The target is the S-layer homology domain-containing protein from Anaerophilus nitritogenes.

Target sequence: SGRSATVFDPNGNITREEMATIIGKVLTQKGKEKANVNELERFSDKINIAPWADENVSLCVKEKIINGMPDNTLMPKQNANRAQGAVMLYKLYQSIQ

Starting nanobody, numbered sequentially along the chain: DVQLVESGGGLVQPGGSLRLSCAASGDISRVFLYGWYRQAPGKQRELVATIFNGGGTFYADSVKGRFTISRDNAKNTVYLQMNSLRPEDTAVYYCNADSFKSRTSSLDYWGQGTLVTVSS

All structures and outcomes described here are computed predictions, not laboratory measurements.

The first candidate, F52W+Y59I, is predicted to bind far worse than the starting design, our initial reference. In CDR2, Phe52 rests against the target's Glu18, Thr21, Ile22 and Trp52, while nanobody Tyr59 makes no stable contact. The mutant cannot be placed reliably. Tryptophan may be too bulky for this site, though the two mutations' effects cannot be separated.

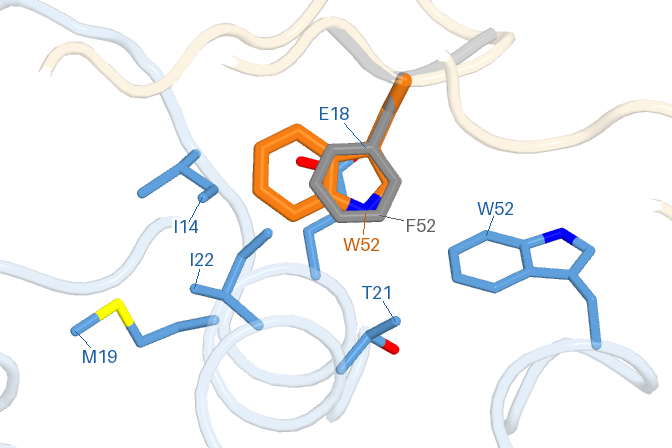
F52W overlaid on the reference pose near Glu18, Thr21, Ile22 and Trp52, with the old side chain gray, the new one orange and target residues blue. Only one of the repeated predictions is pictured each time, with dashes for its possible hydrogen bonds; only those that persist from model to model count as bonds in the text.

F58E+S102T is expected to reduce affinity sharply. Phe58 in CDR2 covers the target's Met19 and Ile22, whereas Ser102 in CDR3 only grazes target Pro51. No dependable binding mode emerges, plausibly because a charged glutamate suits that hydrophobic patch poorly.

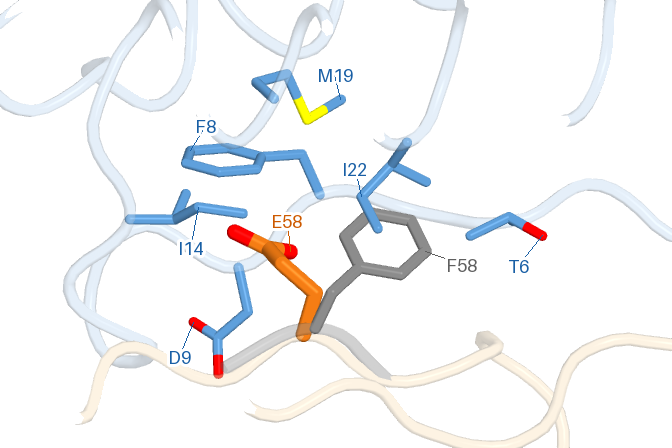
F58E overlaid on the reference pose near target Ile14, Met19 and Ile22.

F32G+S105G is computed to be unfavorable. Glycine gives up most of the packing between Phe32 in CDR1 and target Trp52, while CDR3 position 105 stays marginal. New polar contacts form elsewhere with the target's Glu55 and Lys25, but apparently do not compensate.

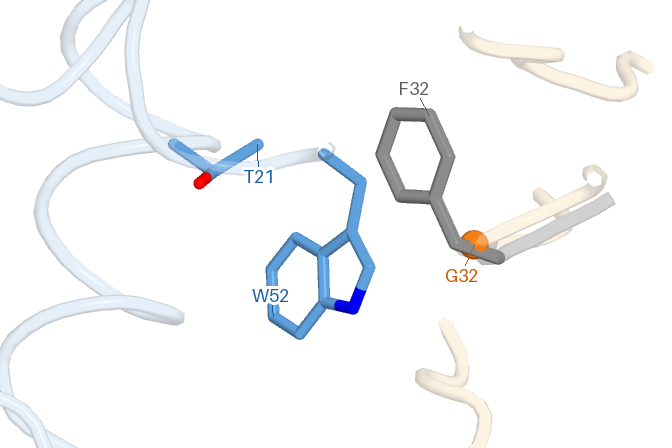
F32G beside target Thr21 and Trp52.

G56I+N96S is expected to hurt badly. Gly56 in CDR2 lightly brushes the target's Asn13, Ile14 and Glu18, and Asn96 in CDR3 just reaches target Lys25. A branched isoleucine might crowd CDR2, but the mutant's placement is too uncertain to tell.

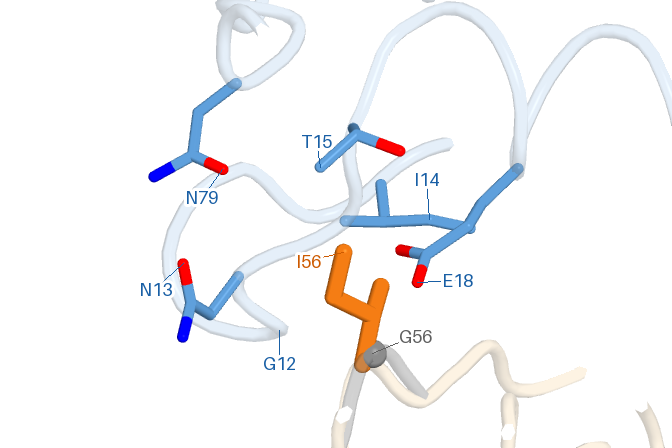
G56I overlaid on the reference pose near target Asn13, Ile14 and Glu18.

G56S+F100Y is expected to enhance affinity. Where glycine offers little, the serine hydroxyl hydrogen-bonds to target Glu18 and the backbone of Asn13. In CDR3, Tyr100 preserves the ring packing against target Pro51 and Trp52. Hydrogen bonds also appear from nanobody Gln44, Asn96 and Arg103 to target Lys30, Lys25 and the Ile49 backbone, respectively. Adding polar contacts without sacrificing packing probably explains the gain. Both mutations carry forward in the new reference.

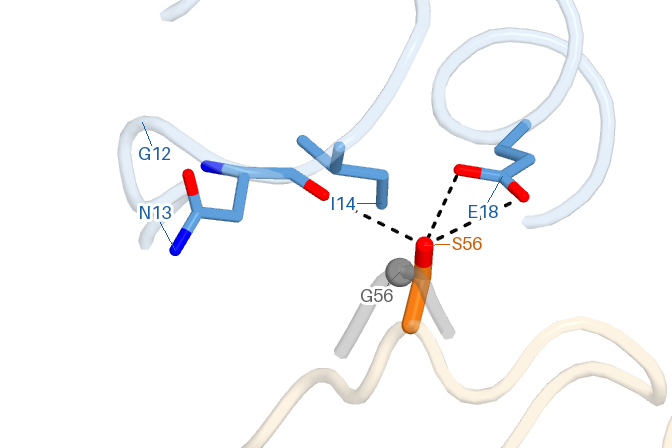
G56S beside target Asn13, Ile14 and Glu18.

F52L+S56Q is predicted to bind far worse than this reference. Leu52 still meets target Glu18 and Ile22 but no longer reaches Thr21 or Trp52. Nanobody Gln56 trades the serine's hydrogen bonds for contact with target Ile14. Both losses may weaken the hold of CDR2.

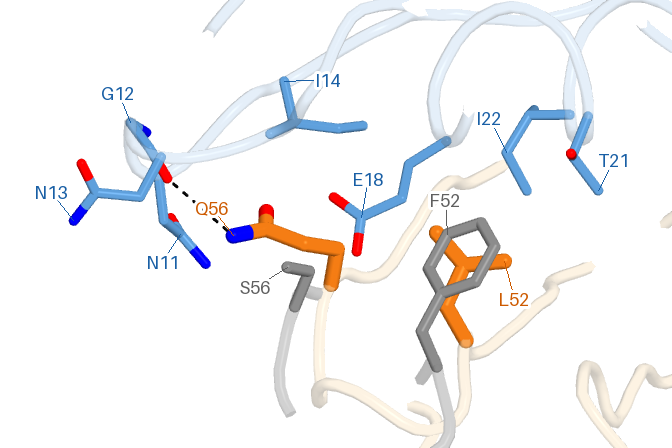
F52L+S56Q among target Asn13, Ile14, Glu18, Thr21 and Ile22.

F32Y+F52R is computed to be strongly unfavorable. Both original phenylalanines lean against target Trp52, and the mutant has no trustworthy pose. Burying arginine's charge in a largely nonpolar site could be costly, although the added hydroxyl at position 32 may also contribute.

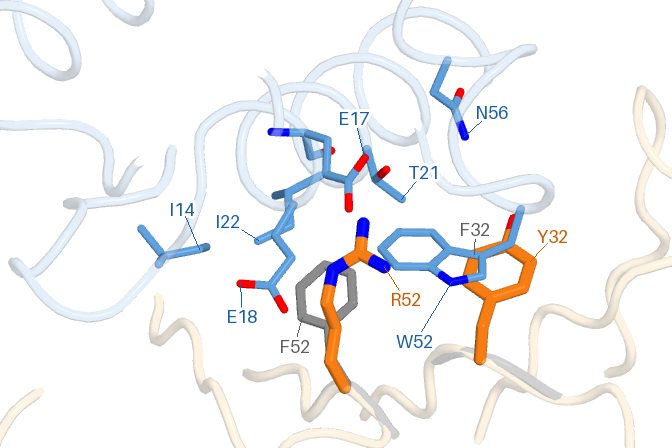
F32Y+F52R overlaid on the reference pose near target Glu18, Thr21, Ile22 and Trp52.

N96Y+D98E is expected to reduce affinity greatly. In CDR3, Asn96 hydrogen-bonds to target Lys25 and Asp98 forms a salt bridge with it. The larger replacements keep both interactions, but nanobody Leu33 loses its packing against that lysine, and hydrogen bonds to target Lys30 and Glu55 disappear. Extra bulk seems to disturb the surrounding fit even when the chemistry is preserved.

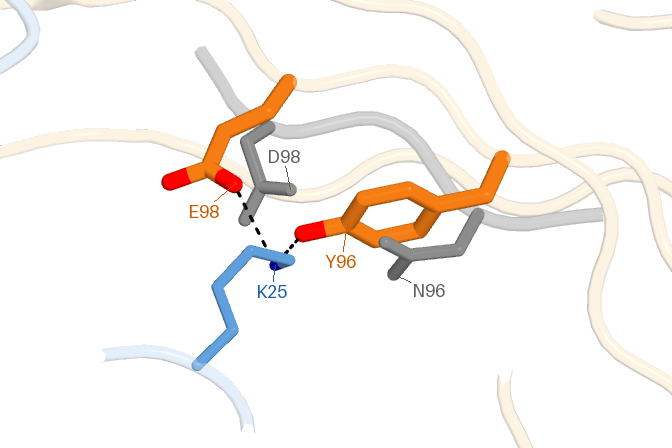
N96Y+D98E around target Lys25.

S56G+S106T is computed to be roughly neutral, so the reference stands. Gly56 forfeits the hydrogen bonds to target Asn13 and Glu18. In CDR3, Thr106 keeps serine's side-chain hydrogen bond to target Glu55 but lacks the backbone one. Either these bonds matter little, or the threonine offsets their loss.

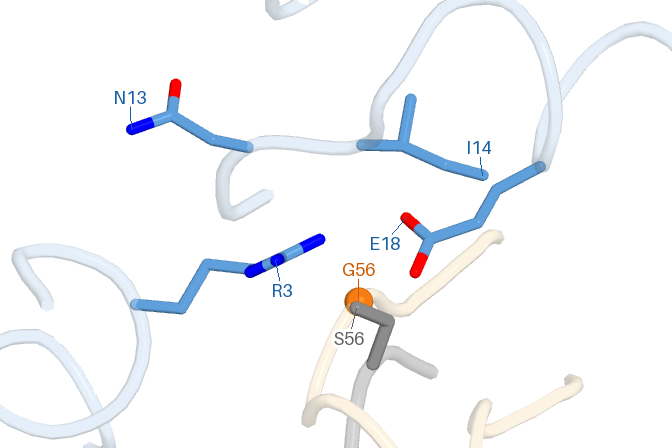
S56G beside target Asn13, Ile14 and Glu18.

F32L+S56A is predicted to bind much worse. It removes both the aromatic ring next to target Trp52 and the hydroxyl that bonds to target Asn13 and Glu18. With no reliable pose, the cost cannot be assigned to either loss.

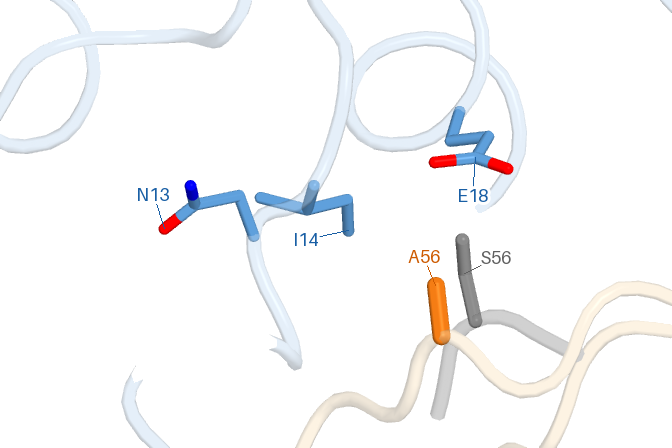
S56A beside target Asn13, Ile14 and Glu18.

Y59F+R103Y is expected to hurt. Arg103 in CDR3 forms a salt bridge with target Asp54, lies against Pro51 and hydrogen-bonds to the Ile49 backbone. The uncharged tyrosine keeps none of this. That seems the likelier cause, since nanobody position 59 loses only a glancing contact with target Asp9.

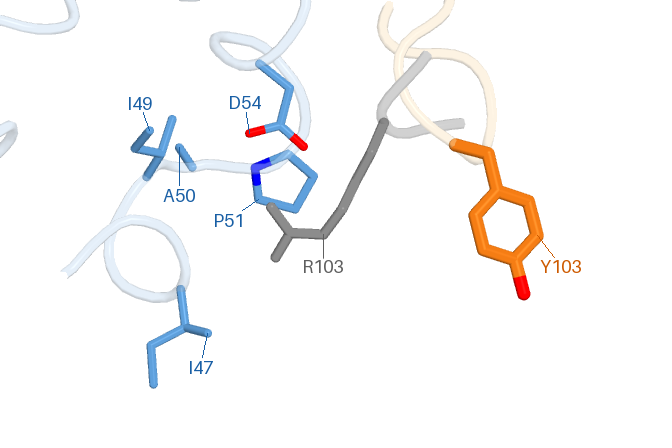
R103Y near target Ile49, Pro51 and Asp54.

F32N+Y100Q is computed to be unfavorable. Both amides still touch target Trp52, and Gln100 hydrogen-bonds to its backbone, but that position loses target Pro51. The pose shifts and nanobody Arg103 sheds some contacts. Flat rings probably seat this region better than polar side chains.

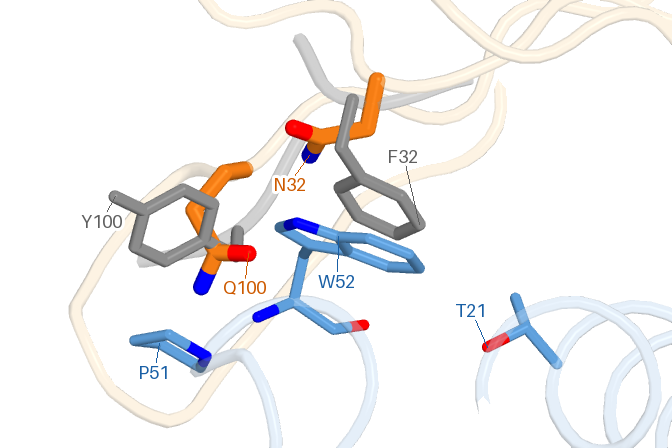
F32N+Y100Q around target Thr21, Pro51 and Trp52.

F58Y+R103N is predicted to bind about as well as the reference and is not kept. In a shifted pose, Tyr58 extends its contacts from target Ile22 to Asn11, Ile14 and Met19, while nanobody Asn103 loses the arginine's interactions. A gain in CDR2 may be balancing a loss in CDR3.

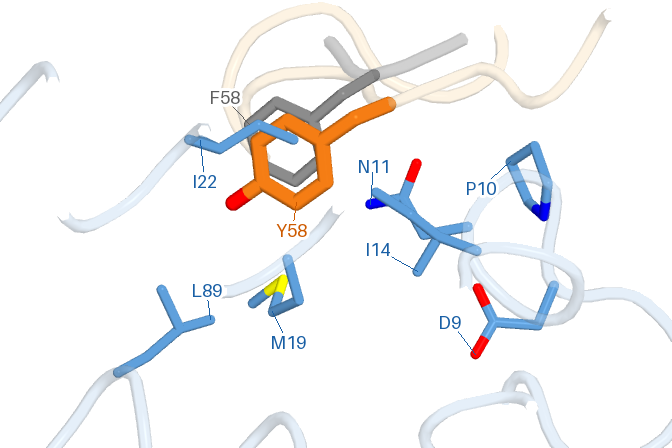
F58Y among target Asn11, Ile14, Met19 and Ile22.

F32L+R103Y is expected to reduce affinity severely. The ring against target Trp52 and the charge that pairs with target Asp54 go together, and no convincing pose remains. Each mutation also appears in an earlier unfavorable pair, though neither is tested alone.

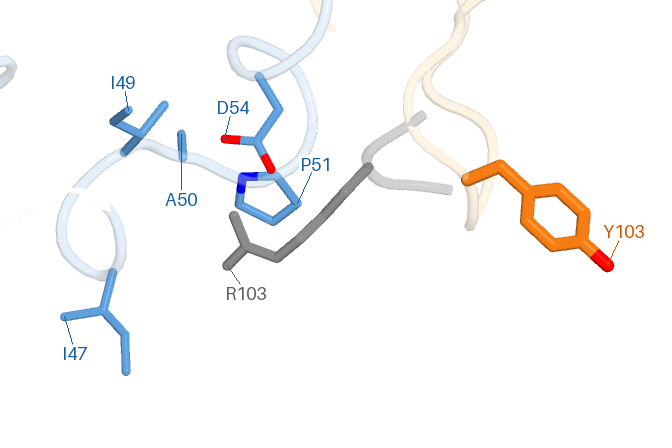
R103Y overlaid on the reference pose near target Ile49, Pro51 and Asp54.

F32V+Y59K is predicted to bind worse. Val32 still contacts target Trp52, nanobody Lys59 finds no steady partner, and hydrogen bonds from CDR3 to target Lys25 and Glu55 are lost. A small hydrophobic side chain may be an incomplete substitute for phenylalanine.

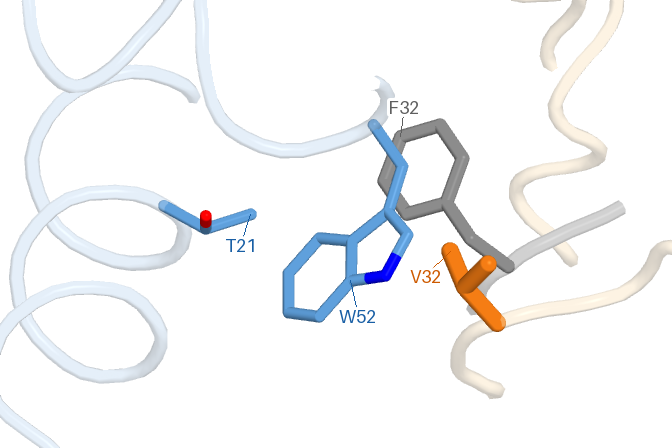
F32V beside target Thr21 and Trp52.

R103A+T104N is expected to hurt. In CDR3, Asn104 maintains threonine's contact with target Val37, but alanine cannot reach the target's Ile49, Pro51 or Asp54. Losing arginine without a compensating gain is the simplest explanation.

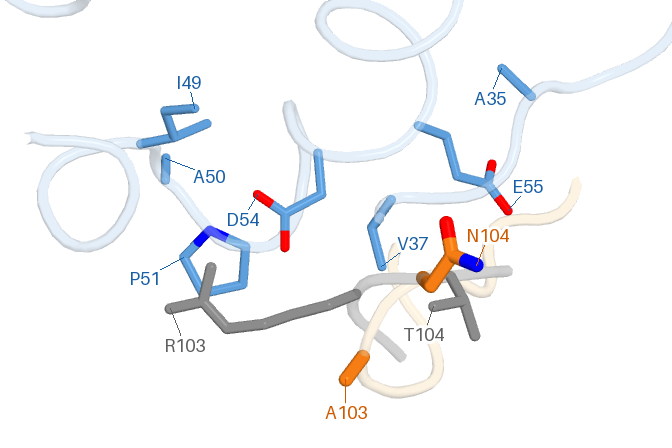
R103A+T104N near target Val37, Ile49, Pro51 and Asp54.

F52L+R103Y is computed to be highly unfavorable. It alters both the CDR2 ring beside target Thr21 and Ile22 and the CDR3 partner of target Asp54. The complex cannot be modelled with confidence, perhaps because two separate anchors weaken at once.

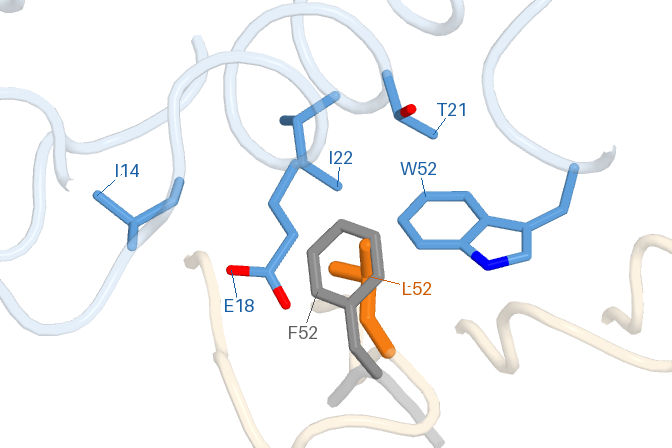
F52L among target Glu18, Thr21, Ile22 and Trp52.

S99K+S106T is expected to enhance affinity and becomes the reference. CDR3 position 99 has no stable target contact as either serine or lysine, and Thr106 makes the same backbone and side-chain hydrogen bonds to target Glu55 as serine. The contacts do not explain this gain.

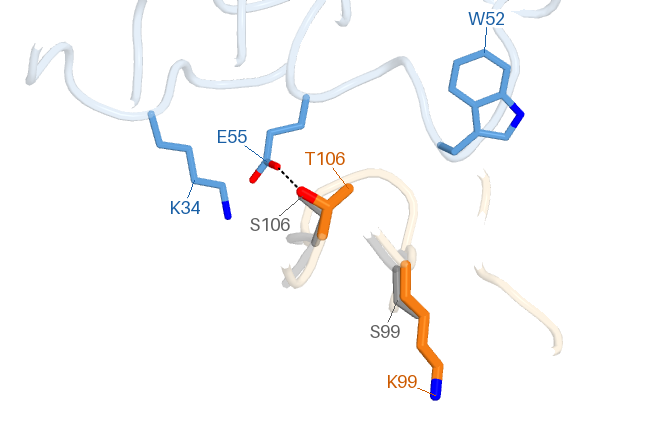
S99K+S106T with target Lys34, Trp52 and Glu55.

The best design overall carries G56S+S99K+F100Y+S106T. It is predicted to bind far better than the start, with a confidently modelled interface.

Final sequence: DVQLVESGGGLVQPGGSLRLSCAASGDISRVFLYGWYRQAPGKQRELVATIFNGGSTFYADSVKGRFTISRDNAKNTVYLQMNSLRPEDTAVYYCNADKYKSRTSTLDYWGQGTLVTVSS

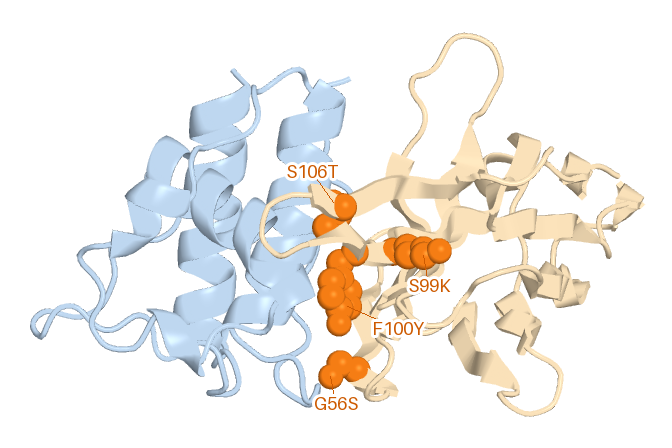
The final complex, with the target pale blue, the nanobody pale orange and the side chains of G56S+S99K+F100Y+S106T as orange spheres.

Against this target, the predictions favor an aromatic core surrounded by polar contacts, with the caveat that every candidate pairs two mutations. The core uses nanobody Phe52 against target Glu18, Thr21, Ile22 and Trp52, nanobody Phe32 and Tyr100 around target Trp52, and a ring at position 58 over target Met19 and Ile22.

Around it, they favor a small hydroxyl at nanobody position 56 for target Asn13 and Glu18, the compact Asn96 and Asp98 for target Lys25, arginine at 103 for target Asp54, and a hydroxyl at 106 for target Glu55. Nanobody Lys99 is favored together with Thr106, without an evident contact role. The predictions argue against resizing Phe52, replacing the core rings with small, polar or charged side chains, adding bulk at position 56 or around target Lys25, and removing Arg103 without gaining contact elsewhere.